A binder for this site on the bacterial ATP-dependent Clp protease proteolytic subunit faces two kinds of chemistry at once. A helix presents nonpolar side chains, while a neighbouring strand offers backbone groups for hydrogen bonding, with acidic residues along the margins. The binder here is a nanobody, numbered sequentially along its chain, as is the target. All structures and binding effects below are computed predictions, not measurements.

Target sequence: MSYVPIVIEPTSRGERAYDIYSRLLKERIIFVCSTVEDHMANLIVAQLLFLEAENPKKDIYIYINSPEEL

Starting nanobody: QVQLVESGGGLVQAGGSLKVSCAASGRTLSRSIRAWFRQAPGKEREFVSGIFFGGSPFYADSVKGRFTISRDNTKNTVSLQMDSLKPEDTAVYYCAAWGLPRVGTGLYKVRTYWGQGTQVTVSS

Predicted structure:
């Protein structure tokens, strides 16, 4: 795995840095752009569980760009 | 619409075994993540076990080695075999499902489906 972009978000107390995937997770978007293997499957599920616990009534979105059928 | 229905709950003595099942009605959820949660009185709902659409299981530490999750996509059913049961396993067990798209690149809305729950009571 190579480069993960960092985004800067201004806040009332300065700037906060996120990797792009963490920033998208704040918007309830889970990104799947590689072949699903055991540790990737755990990561997807952990994100689903986190978002469900955060707010069970809000929609969850998943972006899929994977060469393998999920 | 998808409806999840749990079954198989009941009363069992400590050290015993019980199997709970979750059947999905309506459209098939073959490409889904299925999971079990539980909620004891006065406590928050907690994760117990899940199973990925390829059949890979995962477990909370408190049940690892004692519980086994499995799925049967032809019957649209997921099951949780619970062995070496303890009084602290007493709870209402809920199944959950997240349907995933079959194929294709894109952004998809994922809906969470919940069952009504089945009571499991473990007496000492």
């Amino acid at each position: 795995m190579s480069y993960v972009p960092i985004v800067i978000e201004p806040t009332s107390r300065g700037e906060r840095a996120y990797d792009i995937y963490s920033r998208l997770l704040k918007e309830r978007i889970i990104f799947v752009c590689s072949t699903v293997e055991d540790h990737m499957a755990n990561l997807i599920v952990a994100q689903l569980l986190f978002l469900e616990a955060e707010n069970p009534k809000k929609d969850i979105y998943i972006y899929i760009n994977s060469p393998e059928e999920l | 619409q998808v409806q999840l229905v749990e079954s198989g709950g009941g009363l069992v003595q400590a050290g015993g075994s019980l199997k709970v099942s979750c059947a999905a009605s309506g459209r098939t959820l073959s490409r889904s993540i299925r999971a079990w949660f539980r909620q004891a009185p006065g406590k928050e709902r907690e994760f117990v076990s899940g199973i990925f659409f390829g059949g890979s299981p995962f477990y909370a530490d408190s049940v690892k080695g004692r519980f086994t999750i499995s799925r049967d996509n032809t019957k649209n059913t997921v099951s949780l075999q619970m062995d070496s049961l303890k009084p602290e396993d007493t709870a209402v067990y809920y199944c959950a499902a997240w349907g995933l798209p079959r194929v294709g690149t894109g952004l998809y809305k994922v809906r969470t489906y919940w069952g009504q729950g089945t009571q499991v009571t473990v007496s000492s």

At the outset, the nanobody's CDR3 loop runs along target residues I60 to I64, while CDR2 and nearby residues cover the helix around target V45 and L49. Each round is compared with the best design so far, called the parent sequence.

Round 1 makes the CDR1 swap R31N. Under this variant, interaction with the target is predicted to be essentially unaffected. The arginine lies against target L70 and hydrogen-bonds to its backbone, whereas the shorter asparagine makes no lasting contact. Those interactions apparently contribute little, and the parent sequence keeps R31.

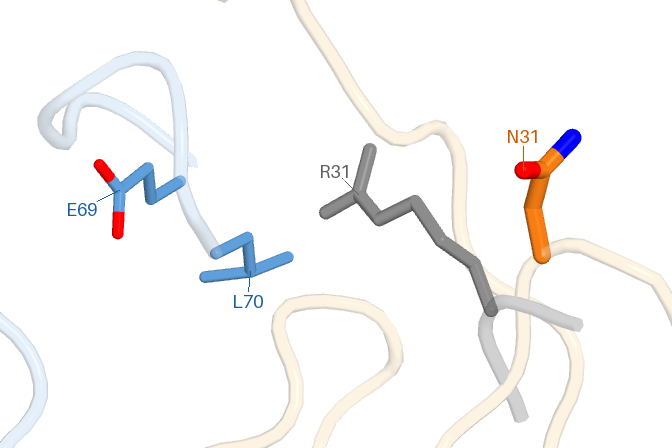
R31N beside target E69 and L70, with the old side chain gray, the new one orange and target residues blue. Here and below, any dashes link polar atoms that lie close in one sampled model; a bond that most other predictions lack is treated as absent in the text.

Round 2 moves to CDR3. T105P, applied to this binder, yields a tighter predicted binder. The threonine touches and hydrogen-bonds to target N65, while proline only grazes target Y63. Elsewhere, binder F52, W98 and V103 gain contacts with target L70, V45 and Y61, respectively. Proline restricts the backbone, so it may help by shaping the loop. T105P is carried forward.

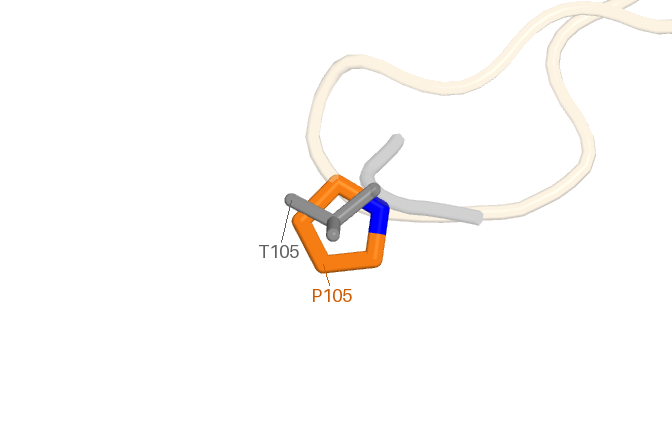
T105P, with the old binder laid onto the new pose and no target residue near enough to draw.

Round 3 tries F58M/V103S/L107W/Y108D. With these swaps, the modelled association seems to deteriorate. M58 adds target N42 to its contacts, and W107 trades target Y61 for I29 and I62. S103 lets go of target Y61, and D108 keeps its backbone bond to target I62 but no longer covers I64. Lost nonpolar contact is a plausible cause, though no swap can be singled out. None is kept.

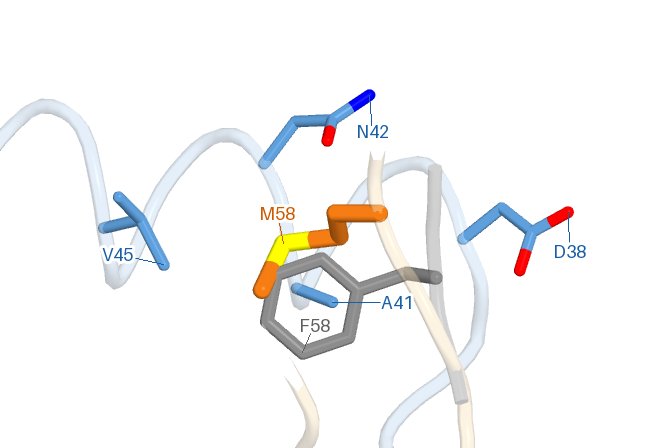
F58M beside target D38, A41, N42 and V45.

Round 4 tests F53W in CDR2. With it in place, the binder appears to match the parent sequence in predicted binding. Phenylalanine rests on target L70, and the larger tryptophan rests on target I64 instead. Exchanging one nonpolar partner for another seems an even trade, so F53 stays.

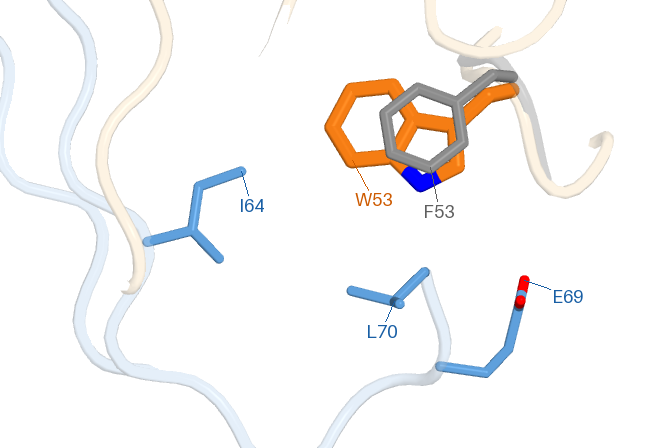
F53W beside target I64, E69 and L70.

Round 5 makes the CDR2 swap F58V. Given this change, the model would expect improved binding. Valine retains the ring's contacts with target A41 and V45 and adds N42. Binder F47 and W98 now reach target L49, and binder F52 reaches target V45 while leaving L70. Binder T112 stops leaning on target E52. A smaller side chain may let this whole face settle closer to the helix. F58V joins the parent sequence.

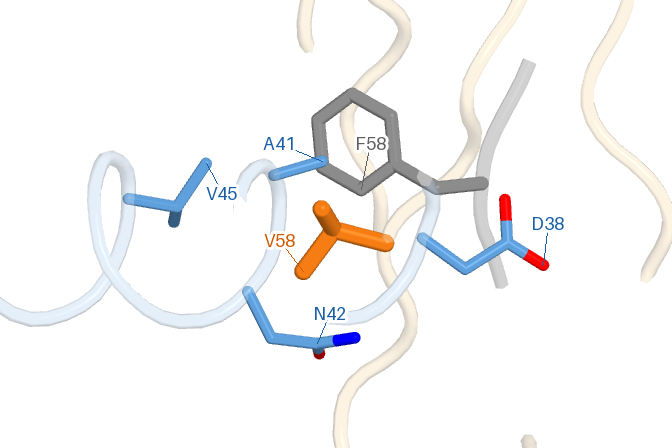
F58V beside target D38, A41, N42 and V45.

Round 6 combines R31N/F53W/G54N/S56V. Under this variant, interaction with the target is predicted to be favoured. In the current parent sequence, F53 and G54 have no steady partners. Now W53 lies against target V36, I64 and L70, and N54 takes over the hydrogen bond from binder S56 to the target V36 backbone. V56 meets target E37, while N31 gives up only glancing contacts.

R31N and F53W are each neutral alone on earlier parent sequences, so the gain may come from the other swaps or from their joint effect. All four are carried forward.

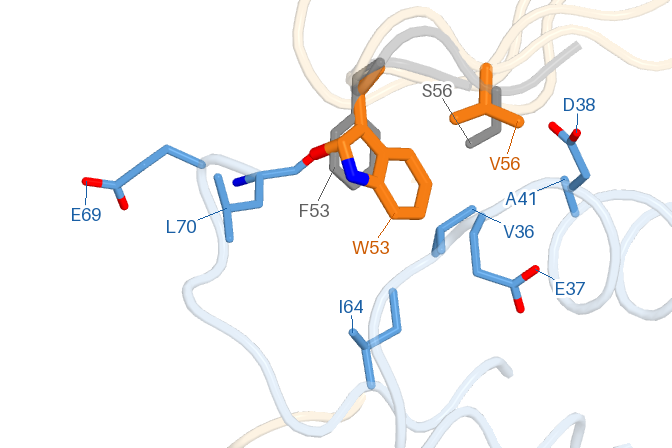
S56V and F53W among target V36, E37, D38, A41, I64, E69 and L70.

Round 7 introduces F52Y/L100N/P105R/V110I. Applied to this binder, the set yields a far looser predicted binder. Y52 keeps the ring's contacts and adds hydrogen bonds to the backbone of target A41 and V45, and R105 bonds to target N65. However, N100 leaves target I62, I110 leaves target L48, and binder W98 loses target V45 and its bond to E52. New hydrogen bonds may fail to repay lost packing and the cost of stripping water from polar groups. The set is dropped.

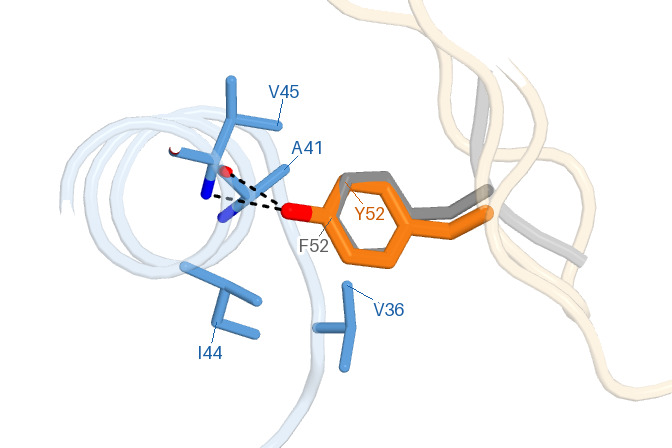
F52Y beside target V36, A41, I44 and V45.

Round 8 tries V56G/V58N/R102K/K109R. With these swaps, the computed association seems to weaken. G56 loses target E37, and N58 hydrogen-bonds to target D38 but gives up N42 and V45. R109 lacks the lysine's salt bridge to target D59, despite its matching charge, and position 102 stays out of contact. Binder F47 and W98 also lose target L49, suggesting a poorer seat on the helix. The parent sequence stands.

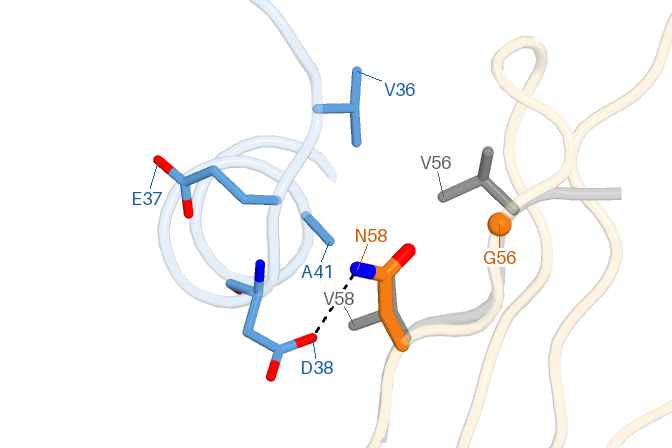
V58N and V56G near target V36, E37, D38 and A41, with the old binder laid onto the new pose.

Round 9 tests L100F in CDR3. With it in place, the binder is predicted to perform about as well as the parent sequence. The ring keeps leucine's contact with target I62 and extends to L70, and binder Y108 gains packing against target I62. Meanwhile binder W53 loses target V36 and binder L107 loses target Y61. Gains and losses may cancel, and L100 is retained.

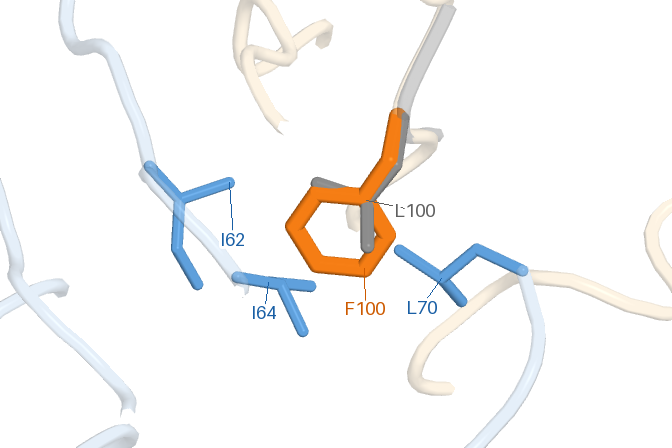
L100F beside target I62, I64 and L70.

Round 10 brings F52Y/R102K/G106E/V110I. Given these swaps, the model would expect greatly diminished binding. No reliable pose emerges, so new contacts cannot explain the result. In the parent sequence, F52 sits against the helix, while G106 and V110 bond to the backbone of target I64 and I60. An added hydroxyl or extra bulk could disturb these fits, but that is conjecture. Nothing is kept.

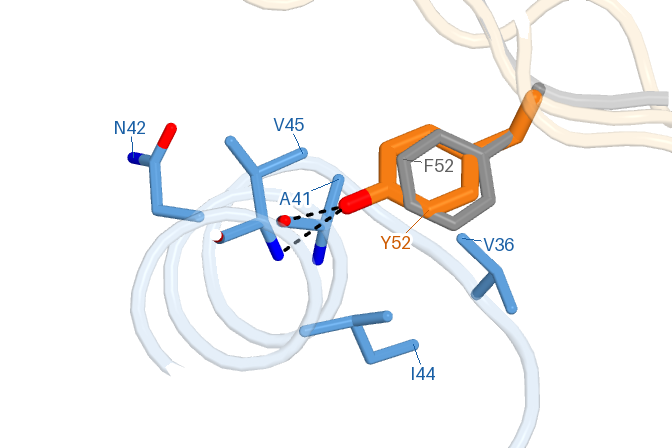
F52Y with target V36, A41, N42, I44 and V45.

Round 11 makes the CDR3 swap V103N. Under this variant, interaction with the target is expected to be disfavoured. Valine leans on target Y61, but asparagine finds no stable partner. Binder W53, W98 and V110 also lose target L70, V45 and L48, respectively. Serine loses the same Y61 contact in round 3, which suggests that a nonpolar side chain here helps anchor the loop. V103 stays.

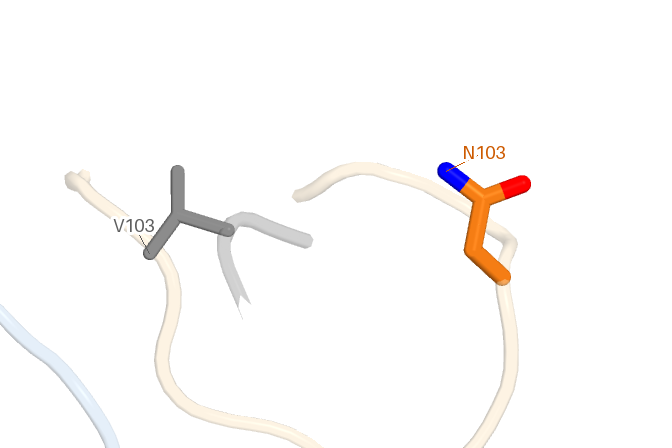
V103N, with the old binder laid onto the new pose and no target residue within drawing range.

Round 12 combines F52Y/V56Y/L100Q/K109H. These swaps yield a much looser binder in the prediction. The complex cannot be placed with confidence, leaving only the old contacts to reason from. F52 covers the helix, V56 touches target E37, L100 touches target I62, and K109 pairs with target D59, a role that mostly uncharged histidine would probably fill poorly. The cause remains unresolved, and the set is discarded.

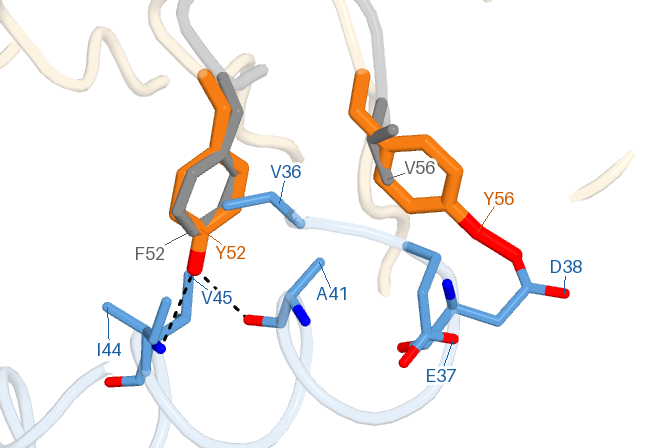
F52Y and V56Y with target V36, E37, D38, A41, I44 and V45.

Round 13 tries F52L. With this swap, the modelled association seems to hold. Phenylalanine spans target V36, A41, I44 and V45, whereas leucine reaches only A41, and binder W53 loses target V36. In possible compensation, binder V56 meets target A41, and binder G106 and Y108 gain hydrogen bonds to target E69 and L70. An aromatic ring therefore seems dispensable here, but without a gain the parent sequence keeps F52.

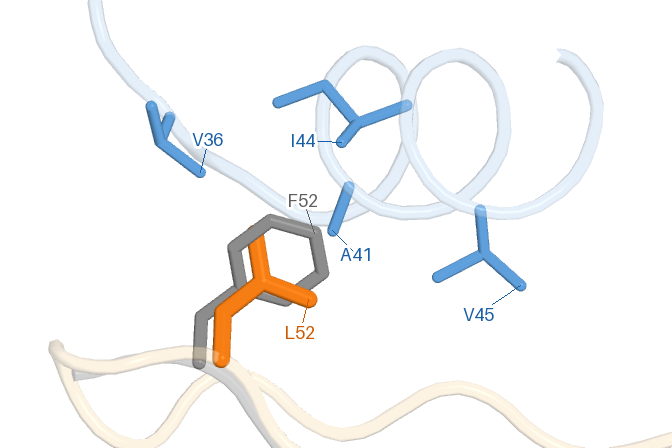
F52L beside target V36, A41, I44 and V45.

Round 14 introduces N31L/F52D/P105G/G106Y. With these in place, the binder appears to fall far short of the parent sequence in predicted binding. D52 retains only target A41. The backbone bond to target I64 passes from binder position 106 to G105, and Y106 merely brushes the strand. L31 gains target L70 as binder W53 loses it. A charge against the nonpolar helix and a rearranged CDR3 are both plausible costs. The swaps are not kept.

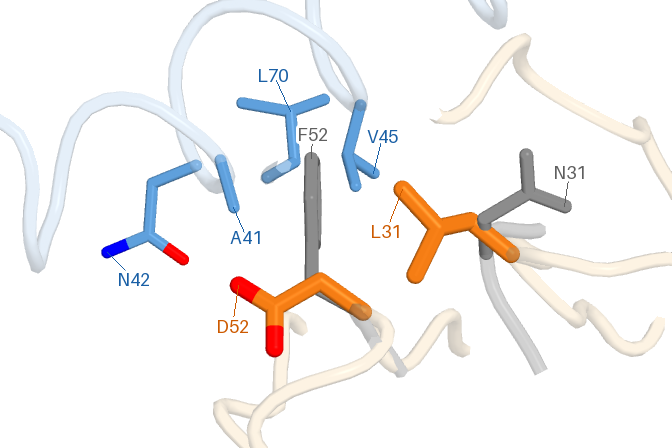
F52D and N31L near target A41, N42, V45 and L70, with the old binder laid onto the new pose.

Round 15 tests F52M/N54Y/V58L/W98L. Given this set, the model would expect sharply reduced binding. There is no trustworthy pose to explain why. In the parent sequence, F52, V58 and W98 converge on target V45, while N54 and W98 hydrogen-bond to target V36 and E52. Reshaping them together may spoil the fit even though the replacements are largely nonpolar. The parent sequence is unchanged.

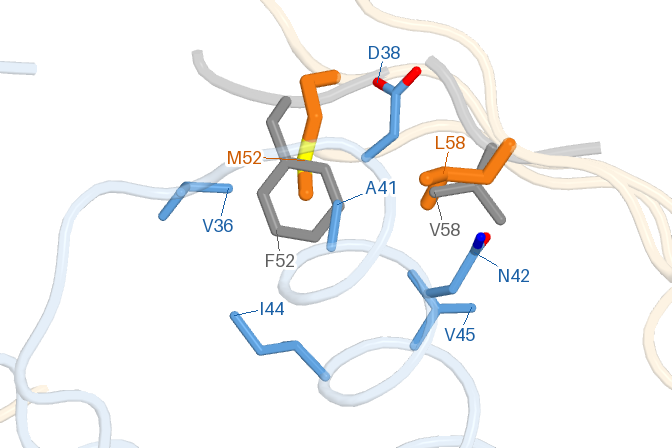
V58L and F52M with target V36, D38, A41, N42, I44 and V45.

Round 16 tries V58L/L100F/Y108P/V110S. Under this variant, interaction with the target is predicted to be strongly disfavoured. The pose shifts, with L58 losing target A41 and F100 adding target I60. P108 and S110 keep their backbone bonds to the strand, but the former no longer covers target I64 and the latter loses packing against target L48, I60 and I62. Backbone pairing may be insufficient without side-chain cover, although the swaps cannot be separated. None is adopted.

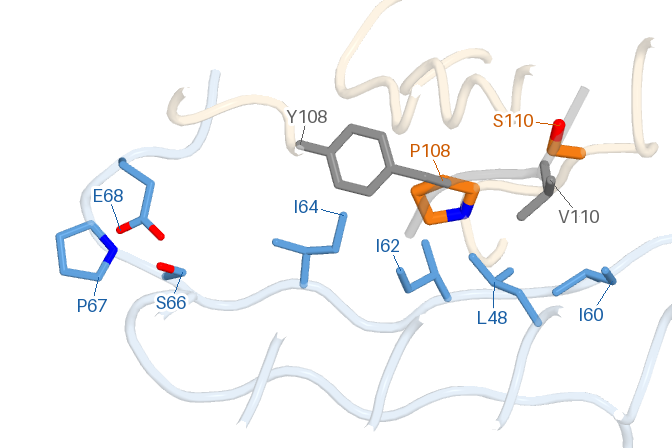
Y108P and V110S among target L48, I60, I62, I64, S66, P67 and E68.

The best design is the one from round 6, carrying R31N/F53W/G54N/S56V/F58V/T105P. It is predicted to bind far better than the starting nanobody, with moderate confidence in the modelled interface.

Final sequence: QVQLVESGGGLVQAGGSLKVSCAASGRTLSNSIRAWFRQAPGKEREFVSGIFWNGVPVYADSVKGRFTISRDNTKNTVSLQMDSLKPEDTAVYYCAAWGLPRVGPGLYKVRTYWGQGTQVTVSS

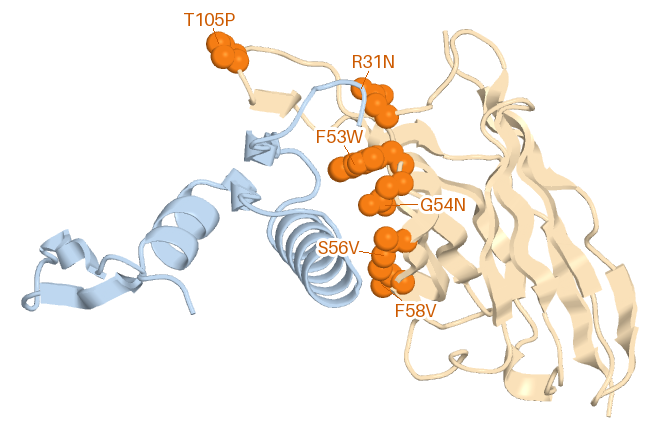
The whole final complex, with the target pale blue, the binder pale orange and side chains that differ from the start as orange spheres.

The predictions favour a binder that covers the target helix with well-fitted nonpolar side chains. Binder F37, F47, F52, V58 and W98 supply that cover, with valine preferred to phenylalanine at 58 and leucine tolerated at 52. Along the target strand, they favour backbone pairing through binder G106, Y108 and V110, backed by nonpolar contact from L100, V103, L107, Y108 and V110, with proline preferred to threonine at 105.

Around this core, binder W98 and T112 hydrogen-bond to target E52, and binder K109 pairs with target D59. Binder W53, N54 and V56 add packing and a hydrogen bond around target V36 and E37, though their benefit is seen only as part of a group.

The clearest thing to avoid is a polar replacement for binder V103. Tyrosine or aspartate at 52, a large side chain at 106 and loss of packing at 108 or 110 also accompany poorer predictions, but always alongside other swaps, so those cautions are less certain.